Client: What are the target and the starting design?

Consultant: The target is a DUF465 domain-containing protein from Pseudomonadota, possibly just one domain of it: MLEHHPLVKEFPEHAETIHNLKETDNHFHKLFNEYETLDKEIFRIEANQEAVTDHDLTNLKKQRRRVKDMLYNQVLQTKEVV

The binder is a nanobody with this starting sequence: QVQLVETGGGLVQPGGSLRLSCTASGFNLSSGMTTWYRQAPGKQRELVAVISSVIDYINYTDSVRGRFTISRDNTKNMVYLQMNSLKPEDTAVYYCNVMANDSWGQGTQVTVSS

Here is the predicted structure of the unmutated complex.
């Protein structure tokens, strides 16, 4: 039974902005889903459920970090008007 | 519930070609990452290819690079694995996987006779 770790655990101070962007920005929503998919796949590989070469695992981790950075930059660029 | 169906496997001669198809009910394959794995007898399931349209990412494990091509048809909600220049070591059950859910299909058998 797998549990997801939402992006908000990485950036708890931005939780409201992340929630709002997920609901209002289709591109952000798609990137968010991609992050969770990559994180879940990497978790399964590291739990030894599939064989993946070190090169391929490294590439997946690189993509997870790339997507995380994209999400974070969009959060920072969004000015919260409350 | 996501249900995955792999098709297109068969028996081919070395050097031959096959095209595998992956379809999912209850999930839009264009919304996330789709991965092809394979499992040969007595071996652990191993990564073959990955496609994600969201981040414009495609990758292959080294043993199939240049011979296999992963692609997607969004209008049919299908992902394909074109396998060319097949070798006996490609013999395996091939599975597609959709990482938004923990679902595995039954797989499709590919046999390359030496």
């Amino acid at each position: 039974m797998l549990e997801h770790h939402p992006l908000v655990k990485e950036f708890p101070e931005h939780a409201e902005t992340i929630h709002n962007l997920k609901e209002t920005d289709n591109h952000f929503h798609k990137l968010f889903n991609e992050y969770e998919t990559l994180d879940k796949e990497i978790f399964r590989i590291e739990a030894n459920q599939e064989a993946v070469t070190d090169h391929d695992l490294t590439n997946l981790k690189k993509q997870r970090r790339r997507v995380k950075d994209m999400l974070y930059n969009q959060v920072l660029q969004t000015k919260e008007v409350v | 519930q996501v249900q995955l169906v792999e098709t297109g496997g068969g028996l081919v001669q070395p050097g031959g070609s096959l095209r595998l198809s992956c379809t999912a009910s209850g999930f839009n394959l264009s919304s996330g990452m789709t991965t092809w794995y394979r499992q040969a007898p007595g071996k652990q399931r191993e990564l073959v290819a990955v496609i994600s349209s969201v981040i414009d990412y495609i990758n292959y494990t080294d043993s199939v690079r240049g011979r296999f091509t992963i692609s997607r048809d969004n209008t049919k909600n299908m992902v394909y694995l074109q396998m060319n220049s097949l070798k006996p070591e490609d013999t395996a059950v091939y599975y597609c996987n959709v990482m938004a859910n923990d679902s595995w299909g039954q797989g499709t058998q590919v046999t390359v006779s030496s």

Both chains are numbered sequentially, without an antibody numbering scheme. Every structure and effect on binding here is a prediction and may be mistaken.

Client: How does it sit?

Consultant: It lies along a largely helical face. In CDR1, Met33 rests on target Thr37, Leu38 and Glu41. In CDR2, Ser52 hydrogen-bonds to target Glu34, Val54 covers target Lys30, Leu31 and Glu34, Ile55 meets target Glu34 and Val67, and Tyr57 leans on target Gln63. In CDR3, Met99 touches target Thr37 and Asp102 forms a salt bridge with target Lys40. The framework hydrogen-bonds to target Glu41, Asp56 and the loop around Ala51.

Client: Each round mutates the parent, the best design so far. What do p.Met33Phe, p.Tyr57Phe and p.Met99Phe do?

Consultant: The calculation is essentially indifferent, so the parent stays. Phe33 shifts toward target Glu34, Phe99 spreads over target Thr37, Leu38 and Glu41, and Phe57 adds target Leu60. Hydrogen bonds appear elsewhere, but framework bonds to target Glu41, Asn48 and Ala51 disappear, which may cancel any benefit.

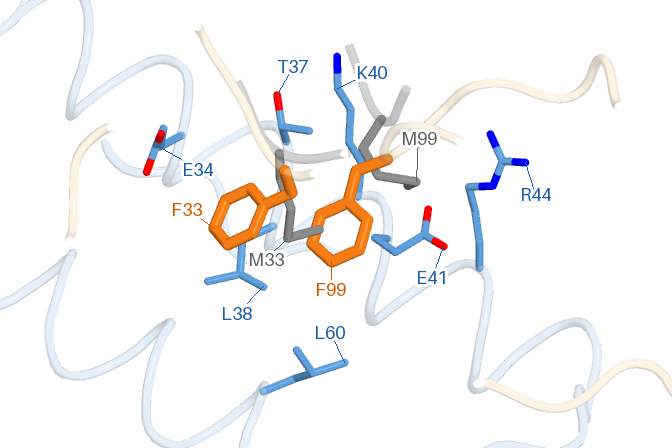
Binder p.Met99Phe and p.Met33Phe near target Glu34, Thr37 and Leu38, with old side chains gray, new ones orange and target residues blue. Only one of the repeated predictions is pictured each time, with dashes for its possible hydrogen bonds; only those that persist from model to model count as bonds in the text.

Client: What about p.Ser52Asn, p.Ile55Leu and p.Tyr57Phe?

Consultant: They are strongly disfavored, and no reliable pose emerges. Phe57 appeared in the neutral round, so suspicion leans toward the other mutations, which alter side chains lying against target Glu34.

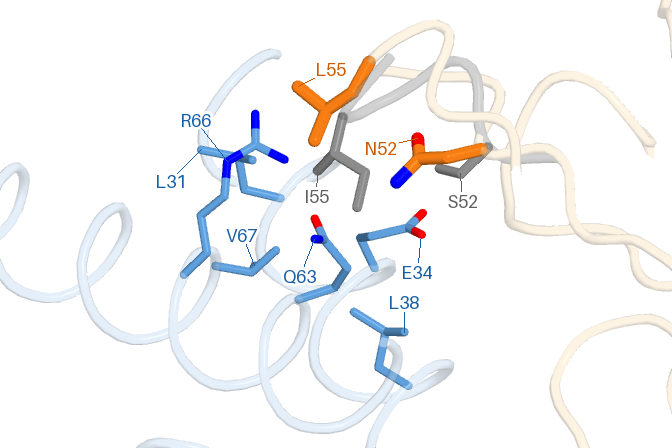
Binder p.Ile55Leu and p.Ser52Asn, overlaid on the parent's pose, near target Glu34 and Val67.

Client: And p.Ser52Thr, p.Val54Ile and p.Ile55Lys?

Consultant: The modelled interface deteriorates, and the nanobody docks differently. Thr52 lacks serine's bond to target Glu34, Ile54 moves to target Asp56 and Leu60, and Lys55 finds no lasting partner. A charge may suit the spot beside target Val67 poorly, though the altered pose obscures individual effects.

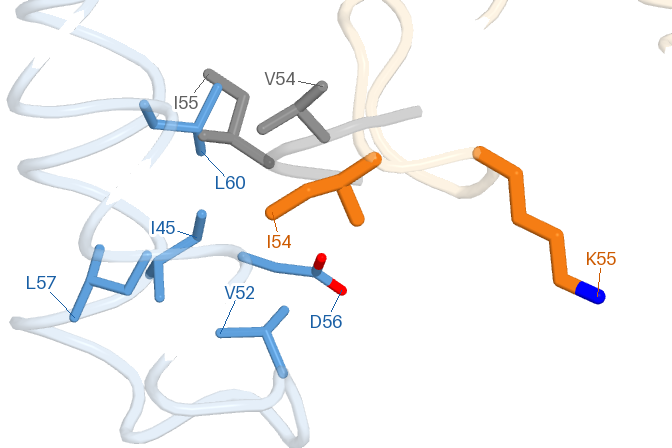
Binder p.Val54Ile and p.Ile55Lys near target Asp56 and Leu60, with the parent overlaid on the variant's pose.

Client: How do p.Met33Ala, p.Asn97Tyr and p.Met99Lys fare?

Consultant: They bring a large predicted loss, with no dependable placement. Both methionines cover target Thr37 in the parent, so shrinking one and charging the other plausibly strips away nonpolar packing. Tyrosine also adds bulk where Asn97 only grazes target Arg44.

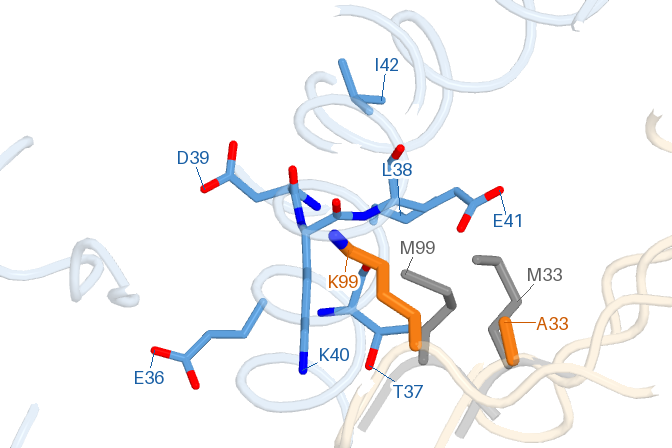
Binder p.Met99Lys and p.Met33Ala, overlaid on the parent's pose, near target Thr37, Leu38 and Glu41.

Client: What follows from p.Val54Ala, p.Asn59Phe and p.Ala100Tyr?

Consultant: The modelled interface deteriorates sharply. Phe59 gains packing on target Asp56 and Leu60, and Tyr100 on target Lys40. However, Ala54 keeps only a backbone bond to target Glu34, Ile55 leaves that residue, and framework Leu47 loses target Ala51 and Asp56. The new rings may not compensate for this loosening.

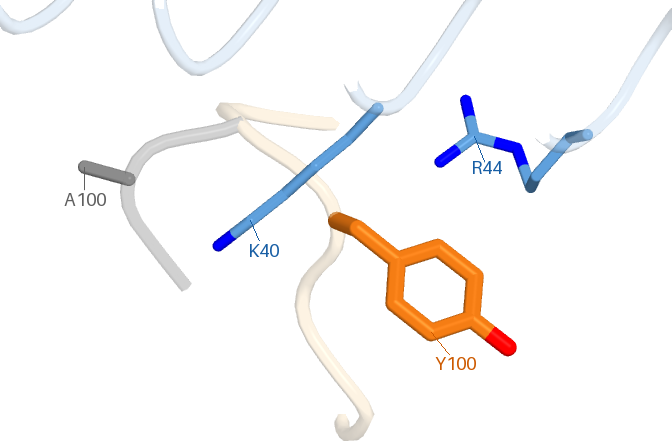
Binder p.Ala100Tyr beside target Lys40 and Arg44, with the parent overlaid on the variant's pose.

Client: Suppose we take p.Val54Tyr, p.Ile55Tyr and p.Ala100Thr?

Consultant: The calculation heavily disfavors them and yields no trustworthy pose. Adjacent tyrosines may be too bulky where valine and isoleucine fit around target Glu34, although Thr100 could contribute too.

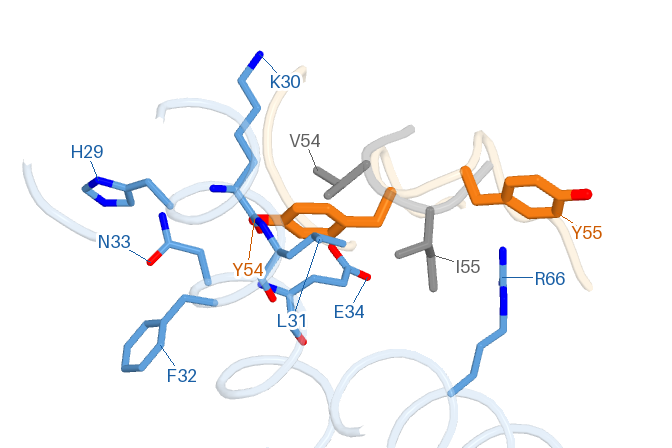
Binder p.Ile55Tyr and p.Val54Tyr, overlaid on the parent's pose, near target Lys30, Leu31 and Glu34.

Client: How about p.Ser31Gln, p.Ser52Arg and p.Tyr57Trp?

Consultant: A large predicted loss results, and the docking is uncertain. Ser31 has no stable contact to lose, whereas Ser52 and Tyr57 already meet target Glu34 and Gln63. Enlarging both could crowd CDR2.

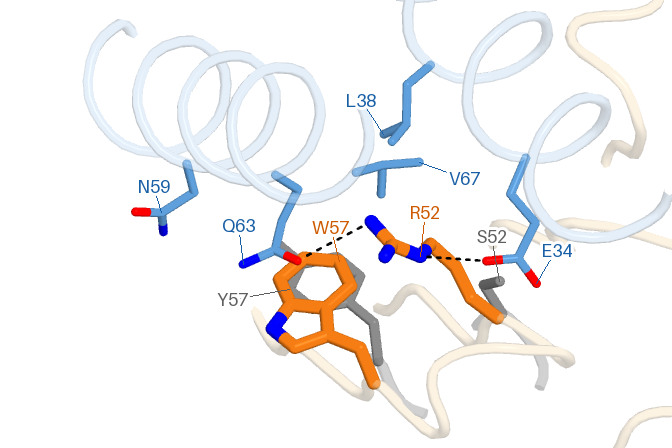
Binder p.Ser52Arg and p.Tyr57Trp near target Glu34 and Gln63.

Client: What happens with p.Asn28Ser, p.Met33Phe and p.Met99Leu?

Consultant: This set is disfavored. Binder position 28 stays off the target, while Phe33 and Leu99 make the same contacts as the phenylalanines in the opening round. The framework again loses contacts with the target loop, at Asn48, Glu50 and Ala51, this time without new hydrogen bonds elsewhere, which may explain the difference.

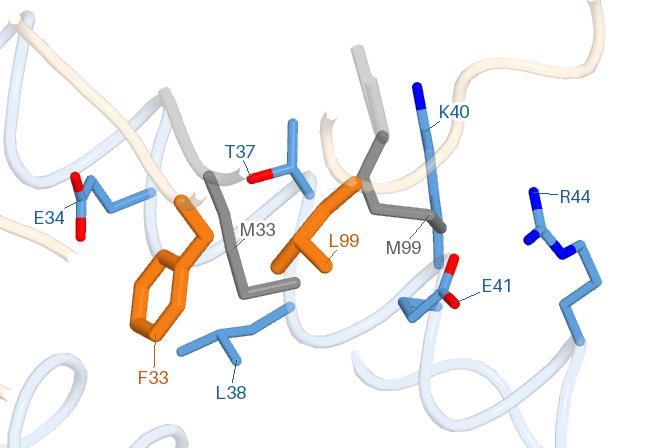
Binder p.Met33Phe and p.Met99Leu near target Glu34, Thr37, Leu38 and Glu41.

Client: And p.Asn59Ala, p.Ala100Leu and p.Asp102Leu?

Consultant: The predicted loss is severe, and no convincing pose remains. The parent's Asn59 and Ala100 only brush the target, but Asp102 pairs with target Lys40. Leucine cannot make that salt bridge, so the missing charge is one plausible cause.

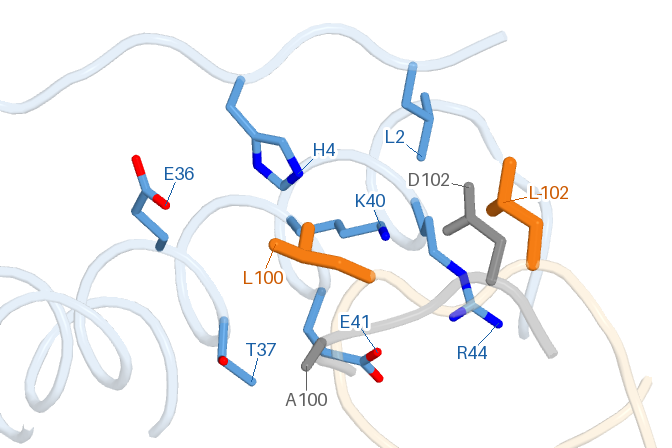
Binder p.Ala100Leu and p.Asp102Leu, overlaid on the parent's pose, near target Lys40 and Arg44.

Client: What do p.Ser31Asp, p.Ser53Asp and p.Asn59Tyr do?

Consultant: The modelled interface improves, and this variant becomes the parent. Asp31 forms a salt bridge with target Lys30, where serine had no steady partner, while Asp53 stays unengaged. Tyr59 replaces a glancing contact, packing on target Asp56 and Asn59 and hydrogen-bonding to the side chain and backbone of that aspartate. Binder Tyr57 and Asp62 also gain bonds to target Asn59 and His55, respectively. These additions apparently outweigh Leu47 leaving target Ala51 and Val52, though no single mutation can take the credit.

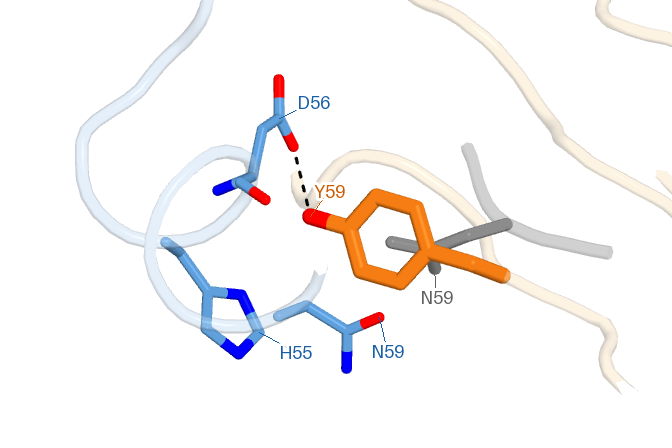
Binder p.Asn59Tyr beside target His55, Asp56 and Asn59.

Client: From there, what about p.Met33Tyr, p.Tyr59Asn and p.Met99Val?

Consultant: They are strongly disfavored. Tyr33 gains a backbone bond to target Glu34 but gives up target Thr37. Restoring asparagine removes the tyrosine's hold on target Asp56. Val99 scarcely reaches target Thr37, whereas the parent's methionine extends to target Glu41 and Leu60, so both shortened side chains probably cost packing.

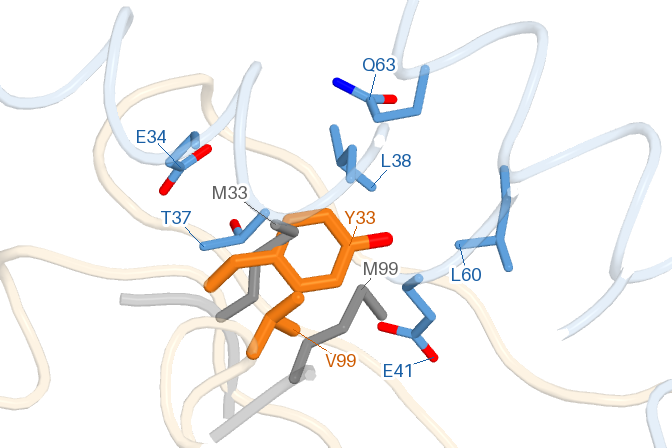
Binder p.Met33Tyr and p.Met99Val near target Glu34, Thr37 and Leu38.

Client: And p.Met33Phe, p.Val54Leu and p.Tyr59Asn?

Consultant: That combination gives a predicted loss. Phe33 and Leu54 keep their predecessors' partners, but binder Asn59 only skims the target, and the neighboring bonds from Tyr57 and Asp62 vanish. Leu47 regains the target loop, evidently without making up the deficit.

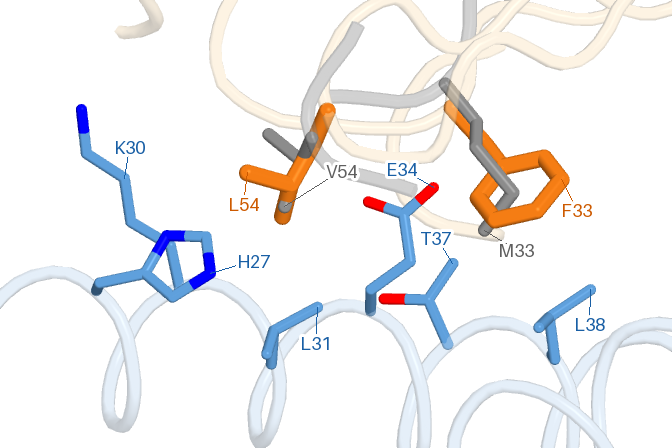
Binder p.Val54Leu and p.Met33Phe near target Lys30, Leu31, Glu34 and Leu38.

Client: What if p.Met33Phe and p.Val54Leu come with p.Met99Leu?

Consultant: The modelled interface deteriorates here too, even with Tyr59 retained. Leu99 keeps target Thr37 but loses target Glu41 and Leu60, while Ile55 picks up target Met70. Reduced reach at 99 could be responsible, as could a poorer fit of Phe33 or Leu54 that their unchanged contacts do not reveal.

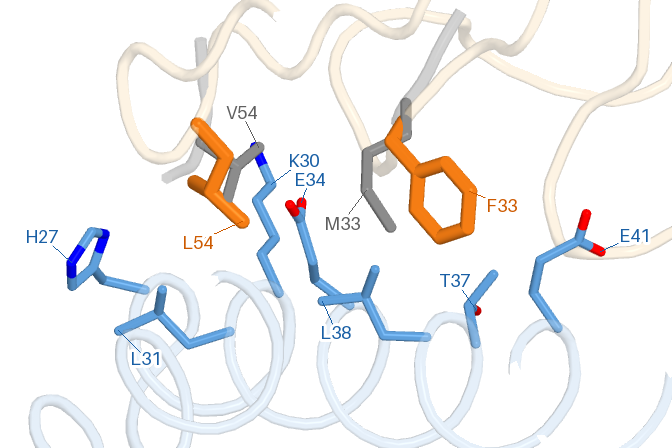
Binder p.Val54Leu and p.Met33Phe near target Leu31, Glu34 and Thr37.

Client: How do p.Met33Leu, p.Thr34Ile and p.Val54Ile fare?

Consultant: They are favored by the calculation and carried forward as the new parent. Leu33 still covers target Glu34, Thr37 and Leu38, and Ile54 still covers target Lys30, Leu31 and Glu34. Binder position 34 remains out of contact, while Met99 gains target Leu38. The contacts explain little, though these branched side chains may fit the helix more snugly. Ile54 also appeared in an earlier loss, so its companions seem to matter.

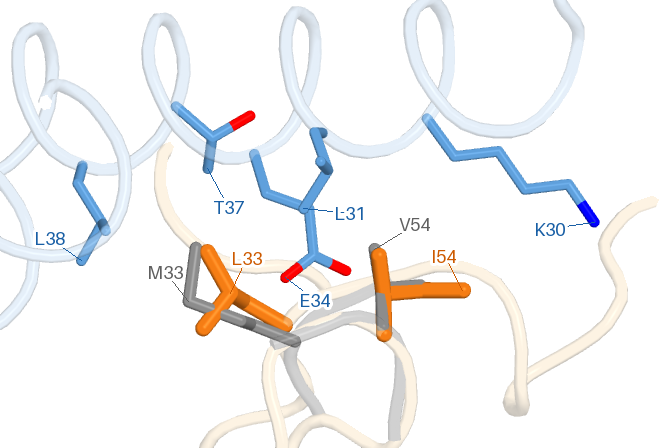
Binder p.Met33Leu and p.Val54Ile near target Lys30, Leu31, Glu34, Thr37 and Leu38.

Client: What comes of p.Ser52Arg, p.Tyr57Asn and p.Tyr59His?

Consultant: The calculation disfavors them by a wide margin. Arg52 forms a salt bridge with target Glu34 and bonds to target Gln63, but Asn57 loses the tyrosine's contacts, and His59 misses the backbone of target Asp56. Ile55 also lets go of target Glu34 and Arg66. A new charge pair seems unable to offset the disturbance around it.

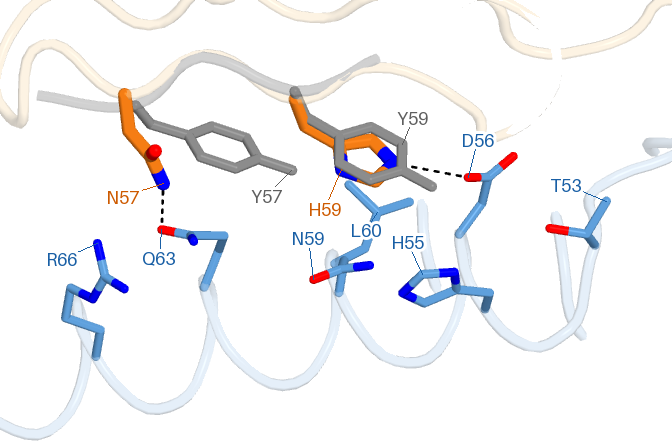
Binder p.Tyr59His and p.Tyr57Asn near target Asp56, Asn59 and Gln63.

Client: And p.Ser52Thr, p.Tyr59Gly and p.Asp102Ser?

Consultant: The result is a predicted loss. Thr52 drops the hydrogen bond to target Glu34, Gly59 has no side chain to offer target Asp56, and Ser102 gives up the salt bridge that this parent makes with target Arg44. Leu33 shifts toward target Glu41, and Asp31 parts from target Lys30. The cost is probably shared among these lost polar contacts.

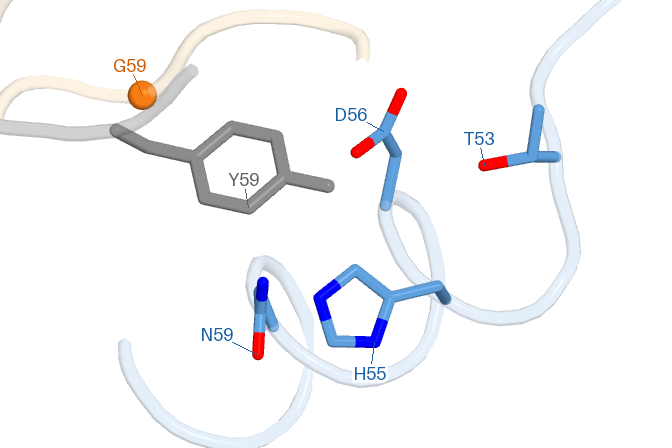
Binder p.Tyr59Gly beside target Asp56 and Asn59.

Client: What about p.Asp31Asn, p.Ile54Leu and p.Tyr57Asn?

Consultant: The modelled interface deteriorates markedly. Asn31 reduces the salt bridge with target Lys30 to a hydrogen bond, while Leu54 adds target His27. Asn57 bonds to target Gln63 and Arg66 but lacks the ring's packing. Ile55 slips off target Glu34, and Tyr59 loses its bond to the backbone of target Asp56, suggesting that the CDR2 contacts depend on one another.

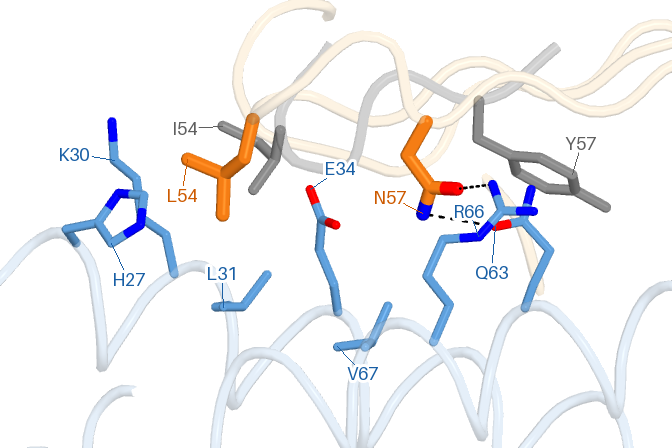
Binder p.Ile54Leu and p.Tyr57Asn near target His27, Leu31, Gln63 and Arg66.

Client: And p.Ile54Gln, p.Ile55Val and p.Tyr59Asn?

Consultant: They produce a large predicted loss. Polar Gln54 keeps only target Lys30, and Val55 trades target Glu34, Arg66 and Val67 for Met70. Binder Asn59 again lacks the tyrosine's bonds to target Asp56. CDR2 thus appears to surrender nonpolar packing and polar anchoring together.

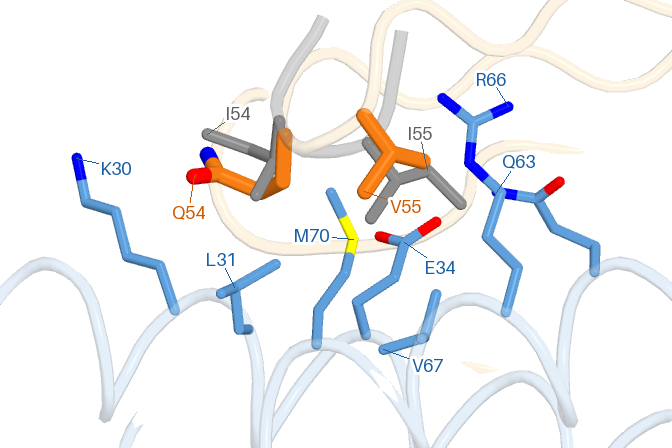
Binder p.Ile55Val and p.Ile54Gln near target Lys30, Glu34, Val67 and Met70.

Client: Which design comes out best overall?

Consultant: It is the one carrying p.Ser31Asp, p.Met33Leu, p.Thr34Ile, p.Ser53Asp, p.Val54Ile and p.Asn59Tyr, a large predicted gain over the start with a confidently modelled interface: QVQLVETGGGLVQPGGSLRLSCTASGFNLSDGLITWYRQAPGKQRELVAVISDIIDYIYYTDSVRGRFTISRDNTKNMVYLQMNSLKPEDTAVYYCNVMANDSWGQGTQVTVSS

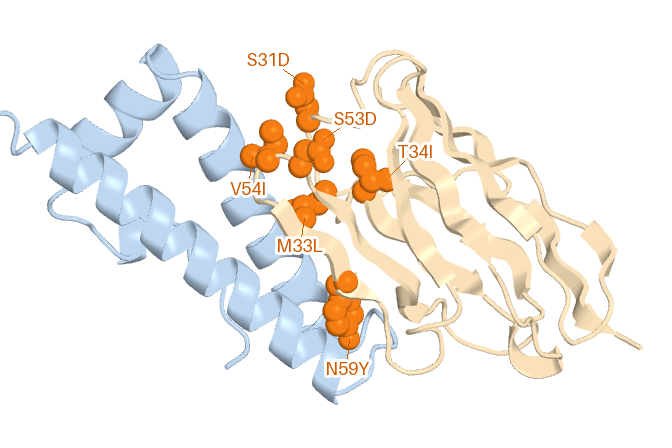
The whole final complex, with the target pale blue, the binder pale orange and side chains that differ from the start as orange spheres.

Client: So what does this target want from a binder?

Consultant: The predictions favor medium-sized nonpolar side chains along the target helix from Lys30 to Glu41, supplied by binder Leu33, Ile54 and the flexible Met99, with Ile55 spanning target Glu34 and Val67. Among them, the small Ser52 hydrogen-bonds to target Glu34. Against the target helix bearing Asp56, Asn59 and Gln63, they favor tyrosines at binder 57 and 59, which both pack and hydrogen-bond. At the edges, binder Asp31 and Asp102 complement target Lys30 and Arg44, while framework Tyr37, Thr61 and Asp62 bond to target Glu41, Asp56 and His55, respectively.

The calculations argue against replacing binder Ser52 or Ile55, shrinking Tyr57 to asparagine, giving up Tyr59, shortening Met99, removing the edge charges, or placing very small, polar or aromatic residues at 54. Because the mutations always come in groups, these preferences are inferred from combinations and remain uncertain for any single position.